Engineer: The surface our binder covers is mostly helical, with exposed hydrophobic side chains and acidic loops beside them. It belongs to the receiver domain of a Flavobacteriaceae two-component response regulator.

The target: MEPSFHLCIIDDDEIYRFTTIQSVKFLGKEHKSSVFSNGEDALAFITENLDKPAVLPDFIFLDIDMPIMDGFQFLEGYRPLVPKIGKSIEIYMVSSSVDPEDIERARAYPMVVDYISKPLDSDRLKTIMNAG

The starting minibinder, with three helices and 66 residues: MSEEERRELLERLAEKYFRLYVESDSEEDRDRAVDKLREVARAKGKKLSRERVVEQLEKSRKALRQ

Predicted complex (target, then binder):
């Protein structure tokens, strides 16, 4: 059976990526997952596939603290790509940071749907995946 | 068995044991998932603290069961 959506996780925490993917599966949602450990690799993937919206994700879970290119640097690089992308991609910032400055900064990016503190519980996951 | 095939097997085993742990709260299954995840990390040249992996799996299970 084909997956109903494509989830992309951009986070250098391998255990968090693992548990998030399992949480989605535990809720009975068939999906495709793409994982990147930094913003640079994720941004390259998106840039390479601008003309192939079917390959691009439907949802992005984006961490802040990552090596090479952090979450805010990813958003800056992503911003000029938005008008070139032929689909709606929902970006959620998912971070262990509770710093109000990080939260406020994230809200200044119009492509970011919400800022969610880790861990991402089952009710929030259901809401996100059913909103599509 | 190639290194890629071994890594894939370890990932599937970690998935199996984590799902069992979520369903049954079995410390044995949690510890098996932890061991497999640490093996996957080592294959990638990373060394994960056992205690931190345990803590993360426990936190994730709690969030899933809410």
């Amino acid at each position: 059976m084909e997956p109903s959506f494509h989830l992309c996780i951009i986070d250098d925490d391998e255990i968090y990526r693992f548990t998030t993917i399992q949480s989605v599966k535990f809720l009975g949602k068939e999906h495709k997952s793409s994982v990147f450990s930094n913003g640079e690799d994720a941004l390259a993937f998106i840039t390479e596939n601008l003309d192939k919206p079917a390959v691009l994700p439907d949802f992005i879970f984006l961490d802040i603290d990552m090596p090479i290119m952090d979450g805010f640097q990813f958003l800056e690089g992503y911003r000029p790509l938005v008008p070139k992308i032929g689909k709606s991609i929902e970006i959620y910032m998912v971070s262990s940071s509770v710093d109000p400055e990080d939260i406020e900064r994230a809200r200044a990016y119009p492509m970011v749907v919400d800022y969610i503190s880790k861990p991402l519980d089952s009710d929030r996951l259901k809401t996100i995946m059913n909103a599509g | 068995m190639s290194e890629e095939e071994r890594r894939e097997l370890l990932e599937r085993l970690a998935e199996k044991y984590f799902r069992l742990y979520v369903e049954s709260d079995s410390e044995e299954d949690r510890d098996r998932a932890v061991d497999k995840l640490r093996e996957v990390a080592r294959a990638k040249g990373k060394k994960l603290s056992r205690e931190r992996v345990v803590e993360q799996l426990e936190k994730s299970r709690k969030a899933l069961r809410q």

Analyst: Every structure and binding effect here is a computer prediction, not a measurement. Each step makes replacements in the parent, the best binder so far, and is compared with it.

Engineer: What happens with proline in place of Glu15? That first-helix glutamate touches target Gln22 and forms a salt bridge with target Lys25.

Analyst: The modelled interaction gets weaker, and no reliable pose emerges. Proline removes the charge and probably distorts the helix.

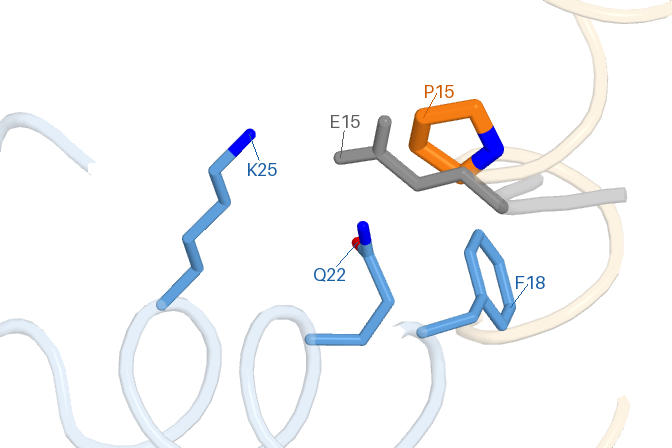
Proline in place of Glu15 near target Phe18, Gln22 and Lys25, with the old side chain gray, the new one orange and target residues blue. Here and below, any dashes link polar atoms that lie close in one sampled model; the text follows the consensus of the predictions, so the two can differ.

Engineer: And threonine in place of Ser60, which rests against target Thr19 from the third helix?

Analyst: That is computed to be favorable and joins the parent. Threonine still meets Thr19, perhaps more snugly with its extra methyl group, although binder Leu37 loses target Ile15 and a backbone-to-backbone hydrogen bond with target Ser122 drops out.

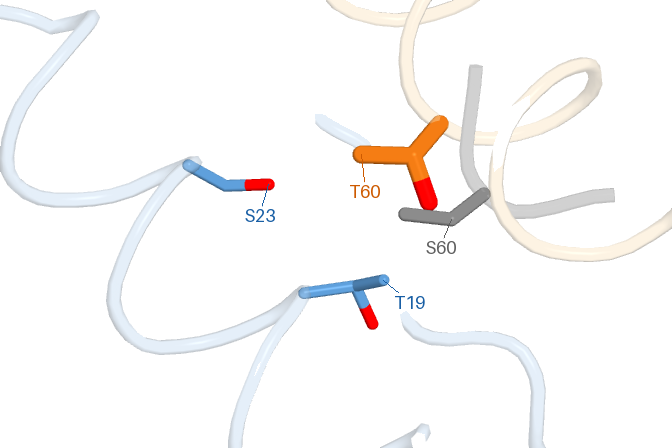
Threonine in place of Ser60, with target Thr19 and Ser23.

Engineer: Take tyrosine in place of Phe18, tryptophan in place of Leu37 and tyrosine in place of Lys44 together. Binder Phe18 touches the target's Phe18 and Gln22, Leu37 touches that same ring, and Lys44 pairs with target Glu14.

Analyst: The modelled interaction gets much weaker, with no dependable pose. Crowding or the lost salt bridge could be responsible, but no replacement can be singled out.

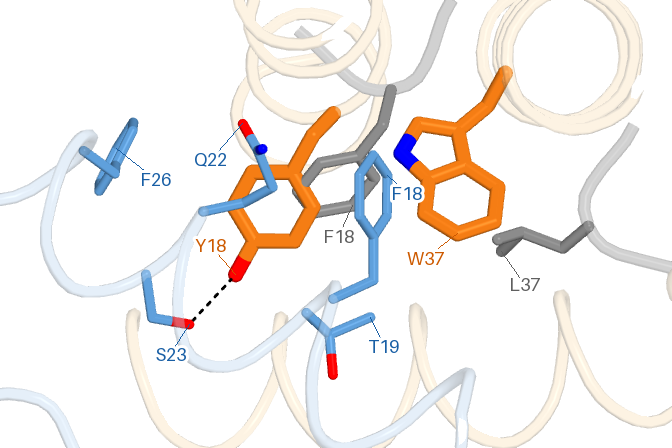
Tyrosine in place of Phe18 and tryptophan in place of Leu37, with target Phe18, Thr19, Gln22, Ser23 and Phe26.

Engineer: What about just leucine in place of Phe18, against target Phe18 and Gln22?

Analyst: It is computed to be unfavorable, so phenylalanine stays. Leucine reaches both partners, but binder Leu57 loses target Phe18. Despite new contacts elsewhere, the aromatic ring seems to fill this space better.

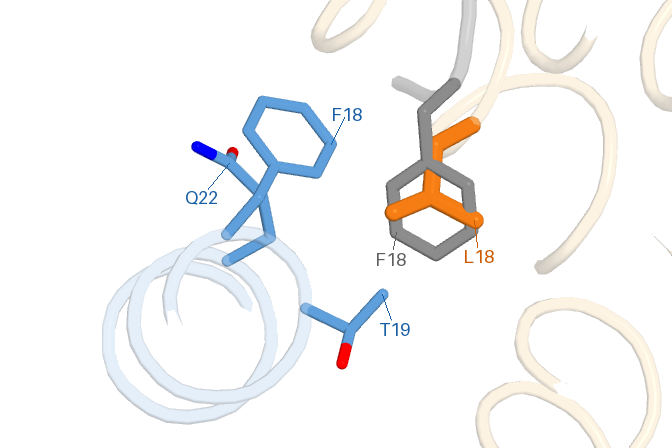
Leucine in place of binder Phe18, with target Phe18, Thr19 and Gln22.

Engineer: And arginine in place of Leu37, the second-helix contact with target Phe18?

Analyst: The modelled interaction becomes far weaker, and the binder cannot be placed with confidence. A charge is probably costly in this hydrophobic spot.

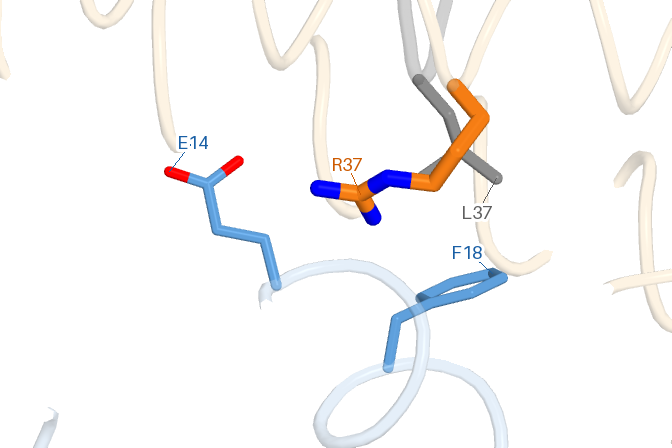
Arginine in place of Leu37, with target Glu14 and Phe18.

Engineer: How does tyrosine in place of Arg52 fare? That third-helix arginine forms a salt bridge with target Asp13.

Analyst: The modelled interaction gets stronger, and this becomes the parent. Tyrosine hydrogen-bonds to Asp13 and lies against target Ile15, which binder Leu37 also regains. It likely suits this boundary by serving both a polar and a hydrophobic neighbor.

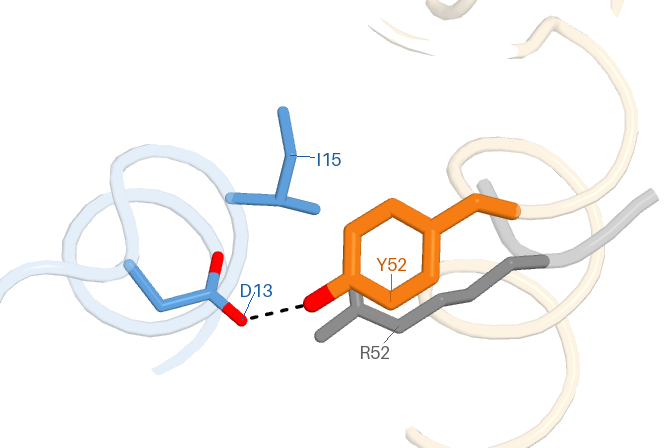
Tyrosine in place of Arg52, with target Asp13 and Ile15.

Engineer: What of arginine in place of Lys62, a third-helix residue without lasting target contact?

Analyst: The prediction is essentially unchanged, and lysine stays. Arginine keeps the charge and does not engage the target either.

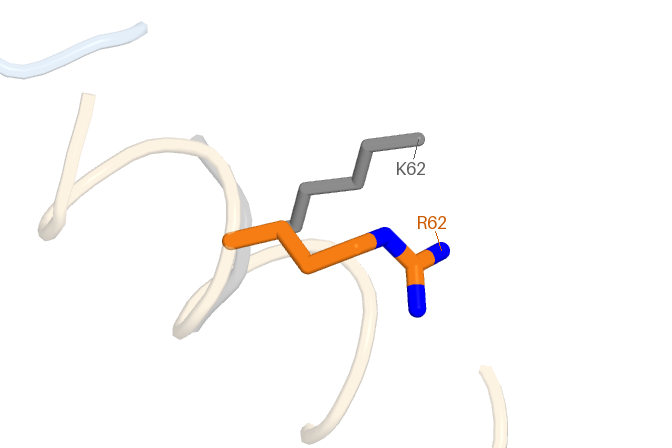
Arginine in place of Lys62, with no target residue close enough to draw.

Engineer: And isoleucine in place of Lys46, a loop residue salt-bridged to target Glu14?

Analyst: It is computed to be about neutral, so the parent stands. Isoleucine makes no stable contact, suggesting that this bridge adds little.

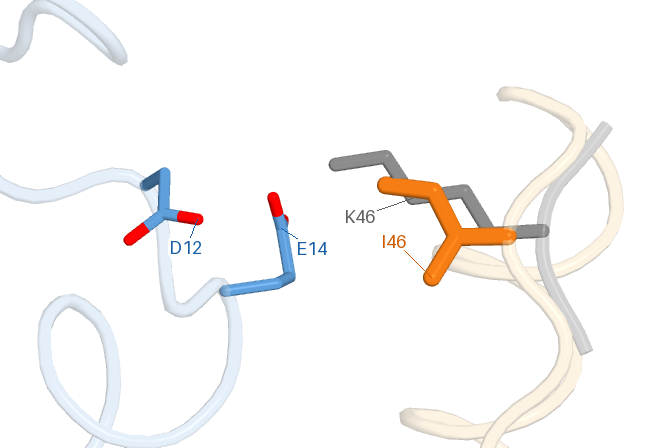
Isoleucine in place of Lys46, with target Asp12 and Glu14.

Engineer: Consider glycine in place of Ala14, alanine in place of Val22 and arginine in place of Lys44. The originals meet target Phe18, Phe26 and Glu14, respectively.

Analyst: The combination is computed to be highly unfavorable and yields no trustworthy pose. Trimming two hydrophobic contacts may matter, and glycine may loosen the helix, but the three effects cannot be separated.

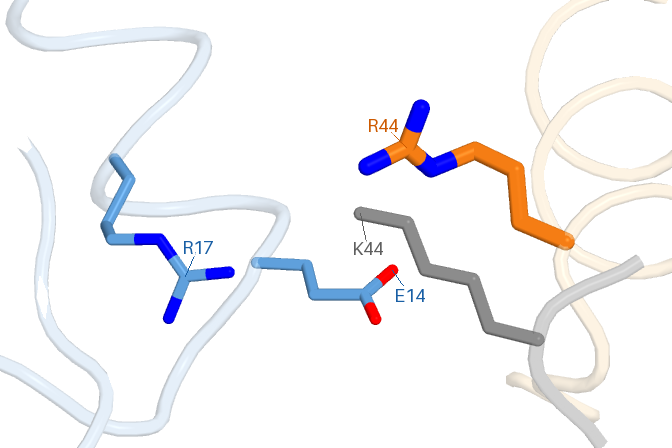
Arginine in place of Lys44, laid onto the parent's pose, with target Glu14 and Arg17.

Engineer: What does tyrosine in place of Leu48 do? That loop leucine leans on target Ile15.

Analyst: It strengthens the modelled interaction and is carried forward. Tyrosine keeps Ile15, touches target Glu14 and hydrogen-bonds to its backbone. Those gains apparently outweigh binder Leu37 leaving Ile15 and binder Lys46 losing its salt bridge.

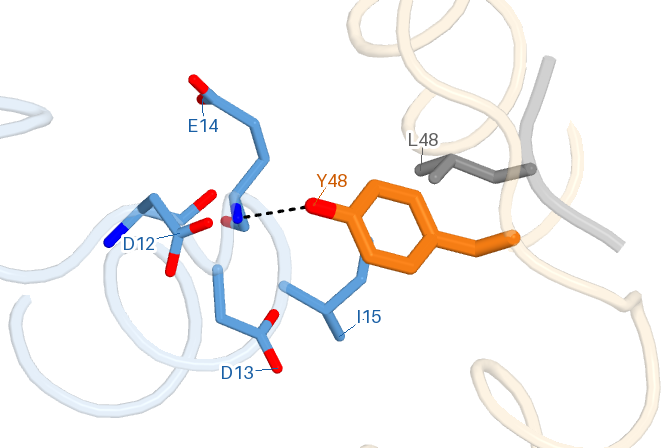
Tyrosine in place of Leu48, with target Asp12, Asp13, Glu14 and Ile15.

Engineer: And alanine in place of Val34, in the second helix, with no persistent target contact?

Analyst: The modelled interaction gets weaker. Alanine makes no contact either, yet the interface shifts: binder Glu15 loses target Gln22 and Lys25, while binder Phe18 gains target Thr19 and Ser23. Valine may help hold the helices in position.

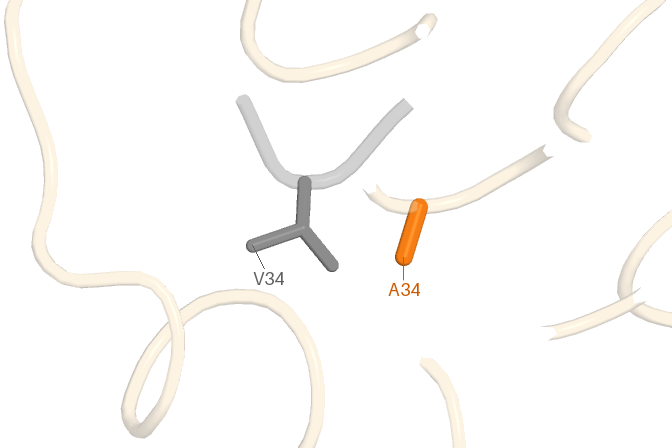
Alanine in place of Val34, with no target residue near enough to show.

Engineer: How about valine in place of Lys46, which now hydrogen-bonds to the backbone of target Asp12?

Analyst: The modelled interaction holds about level, and the parent stays. Valine has no lasting contact, so that hydrogen bond also looks dispensable.

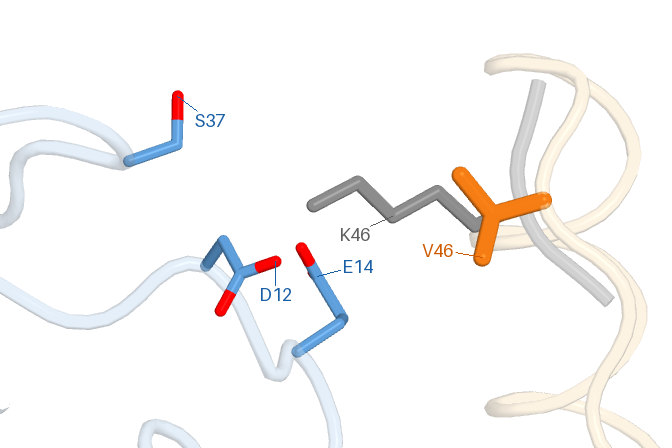
Valine in place of Lys46, with target Asp12, Glu14 and Ser37.

Engineer: And glutamate in place of Ala63, which makes a backbone hydrogen bond to target Ser122 from the third helix?

Analyst: Little changes in the prediction, and alanine remains. Glutamate keeps the bond and touches target Asp121, where repulsion between like charges may cancel the added packing.

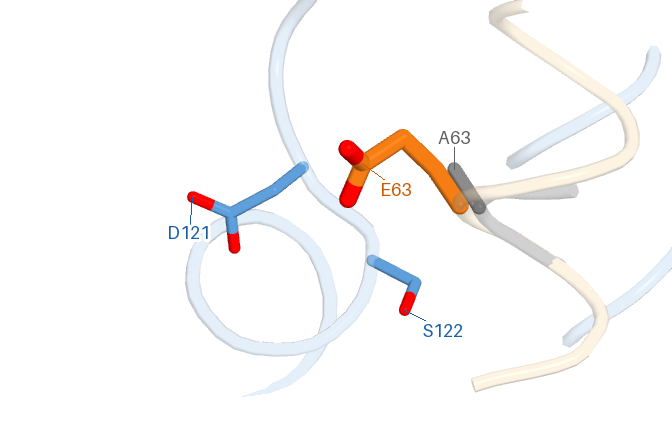
Glutamate in place of Ala63, with target Asp121 and Ser122.

Engineer: What about phenylalanine in place of Asp29, a second-helix residue with no regular target partner?

Analyst: This is computed to be roughly neutral and is not kept. Binder Ala63 picks up target Asp121, but the ring itself finds no partner, which probably explains the result.

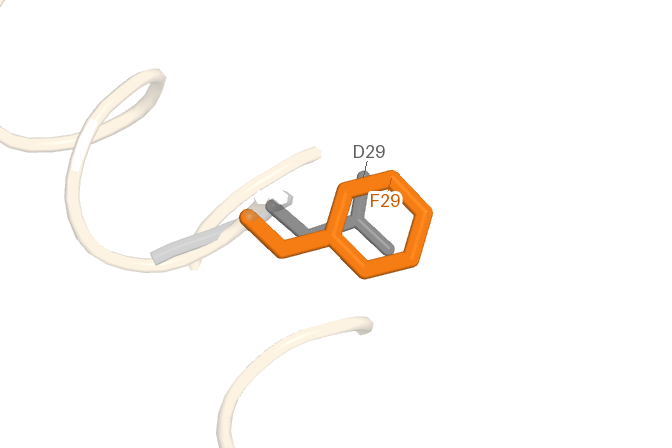
Phenylalanine in place of Asp29, with no target residue within drawing range.

Engineer: And lysine in place of Thr60, which sits against target Thr19?

Analyst: The modelled interaction gets much weaker. Lysine keeps Thr19 and even hydrogen-bonds to target Thr20, so the contacts do not explain the loss. A long, charged side chain may fit poorly where serine and threonine are accommodated.

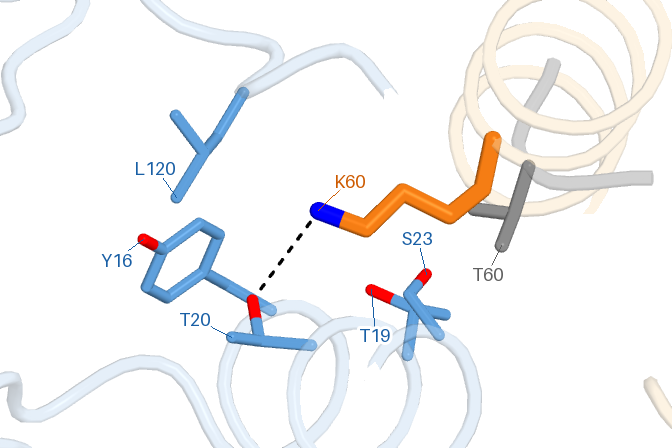
Lysine in place of Thr60, with target Tyr16, Thr19, Thr20, Ser23 and Leu120.

Engineer: Take threonine in place of Ser24, leucine in place of Val40 and glutamine in place of Ala63. Only Ala63 has a steady contact, its backbone bond to target Ser122.

Analyst: Together they are computed to be favorable, and all enter the parent. Glutamine keeps that bond and touches target Asp121 without glutamate's charge. The other two make no lasting target contact but might steady the first and second helices, so none earns the credit alone.

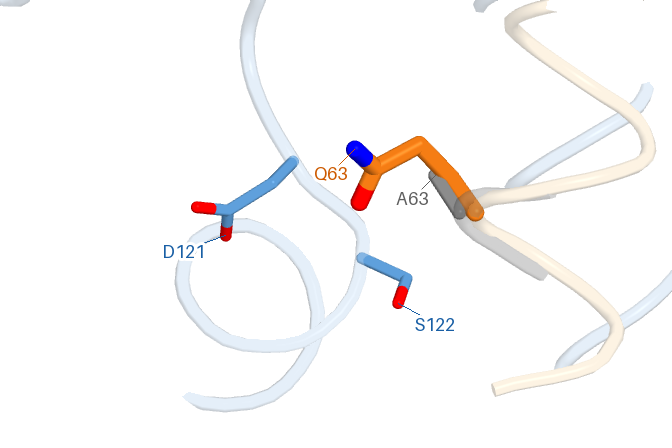
Glutamine in place of Ala63, with target Asp121 and Ser122.

Engineer: What about alanine in place of Lys44, leucine in place of Tyr48 and arginine in place of Tyr52? The lysine pairs with target Glu14, while the tyrosines cover target Ile15 and hydrogen-bond along target Asp12 to Glu14.

Analyst: A weaker modelled interaction results. Alanine only grazes Glu14, leucine keeps just Ile15, and arginine has no stable partner. Binder Leu37 regains Ile15, but the combined loss of polar contacts and packing probably counts for more.

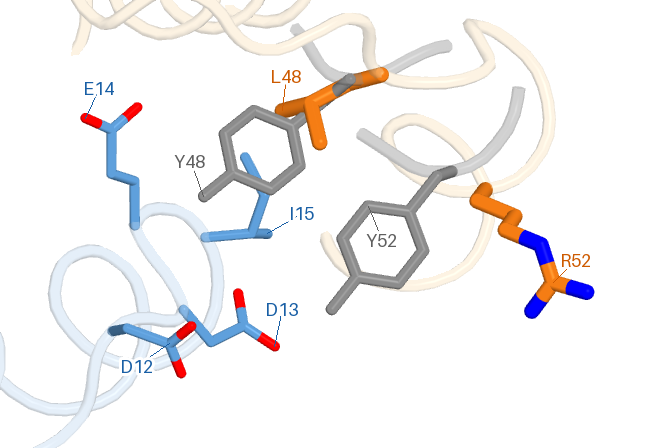
Leucine in place of Tyr48 and arginine in place of Tyr52, with target Asp12, Asp13, Glu14 and Ile15.

Engineer: Which design comes out best overall?

Analyst: The one carrying Thr24, Leu40, Tyr48, Tyr52, Thr60 and Gln63. Its modelled interaction is far stronger than the starting design's, and its interface is predicted with confidence.

Its sequence: MSEEERRELLERLAEKYFRLYVETDSEEDRDRAVDKLRELARAKGKKYSREYVVEQLEKTRKQLRQ

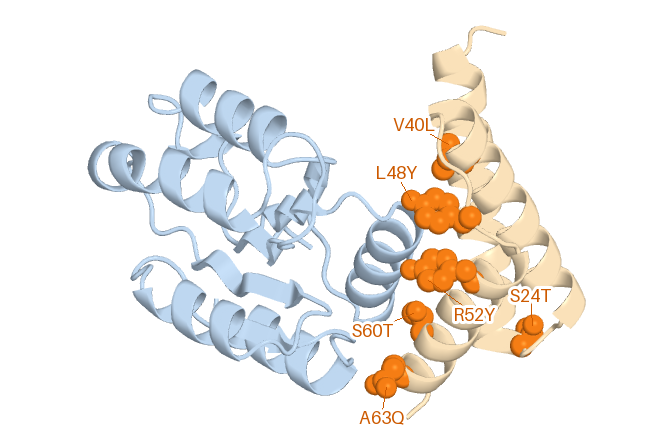
The final complex, with the target pale blue, the binder pale orange and side chains that differ from the start as orange spheres.

Engineer: So what does this target want from a binder?

Analyst: The predictions favor hydrophobic cover for its helical face. Binder Ala14, Phe18, Leu37 and Leu57 surround target Phe18, with phenylalanine preferred to leucine at binder position 18, while binder Val22 and Leu64 cover target Phe26. Tyrosines at 48 and 52 suit the edge where target Ile15 meets acidic residues, and a compact threonine at 60 suits target Thr19. Binder Glu15 and Lys44 supply salt bridges, though their worth is not isolated, whereas position 46 is tolerant.

They disfavor proline at binder position 15, long positive side chains at 37 or 60, and shrinking Val34, which appears to support the interface without being part of it.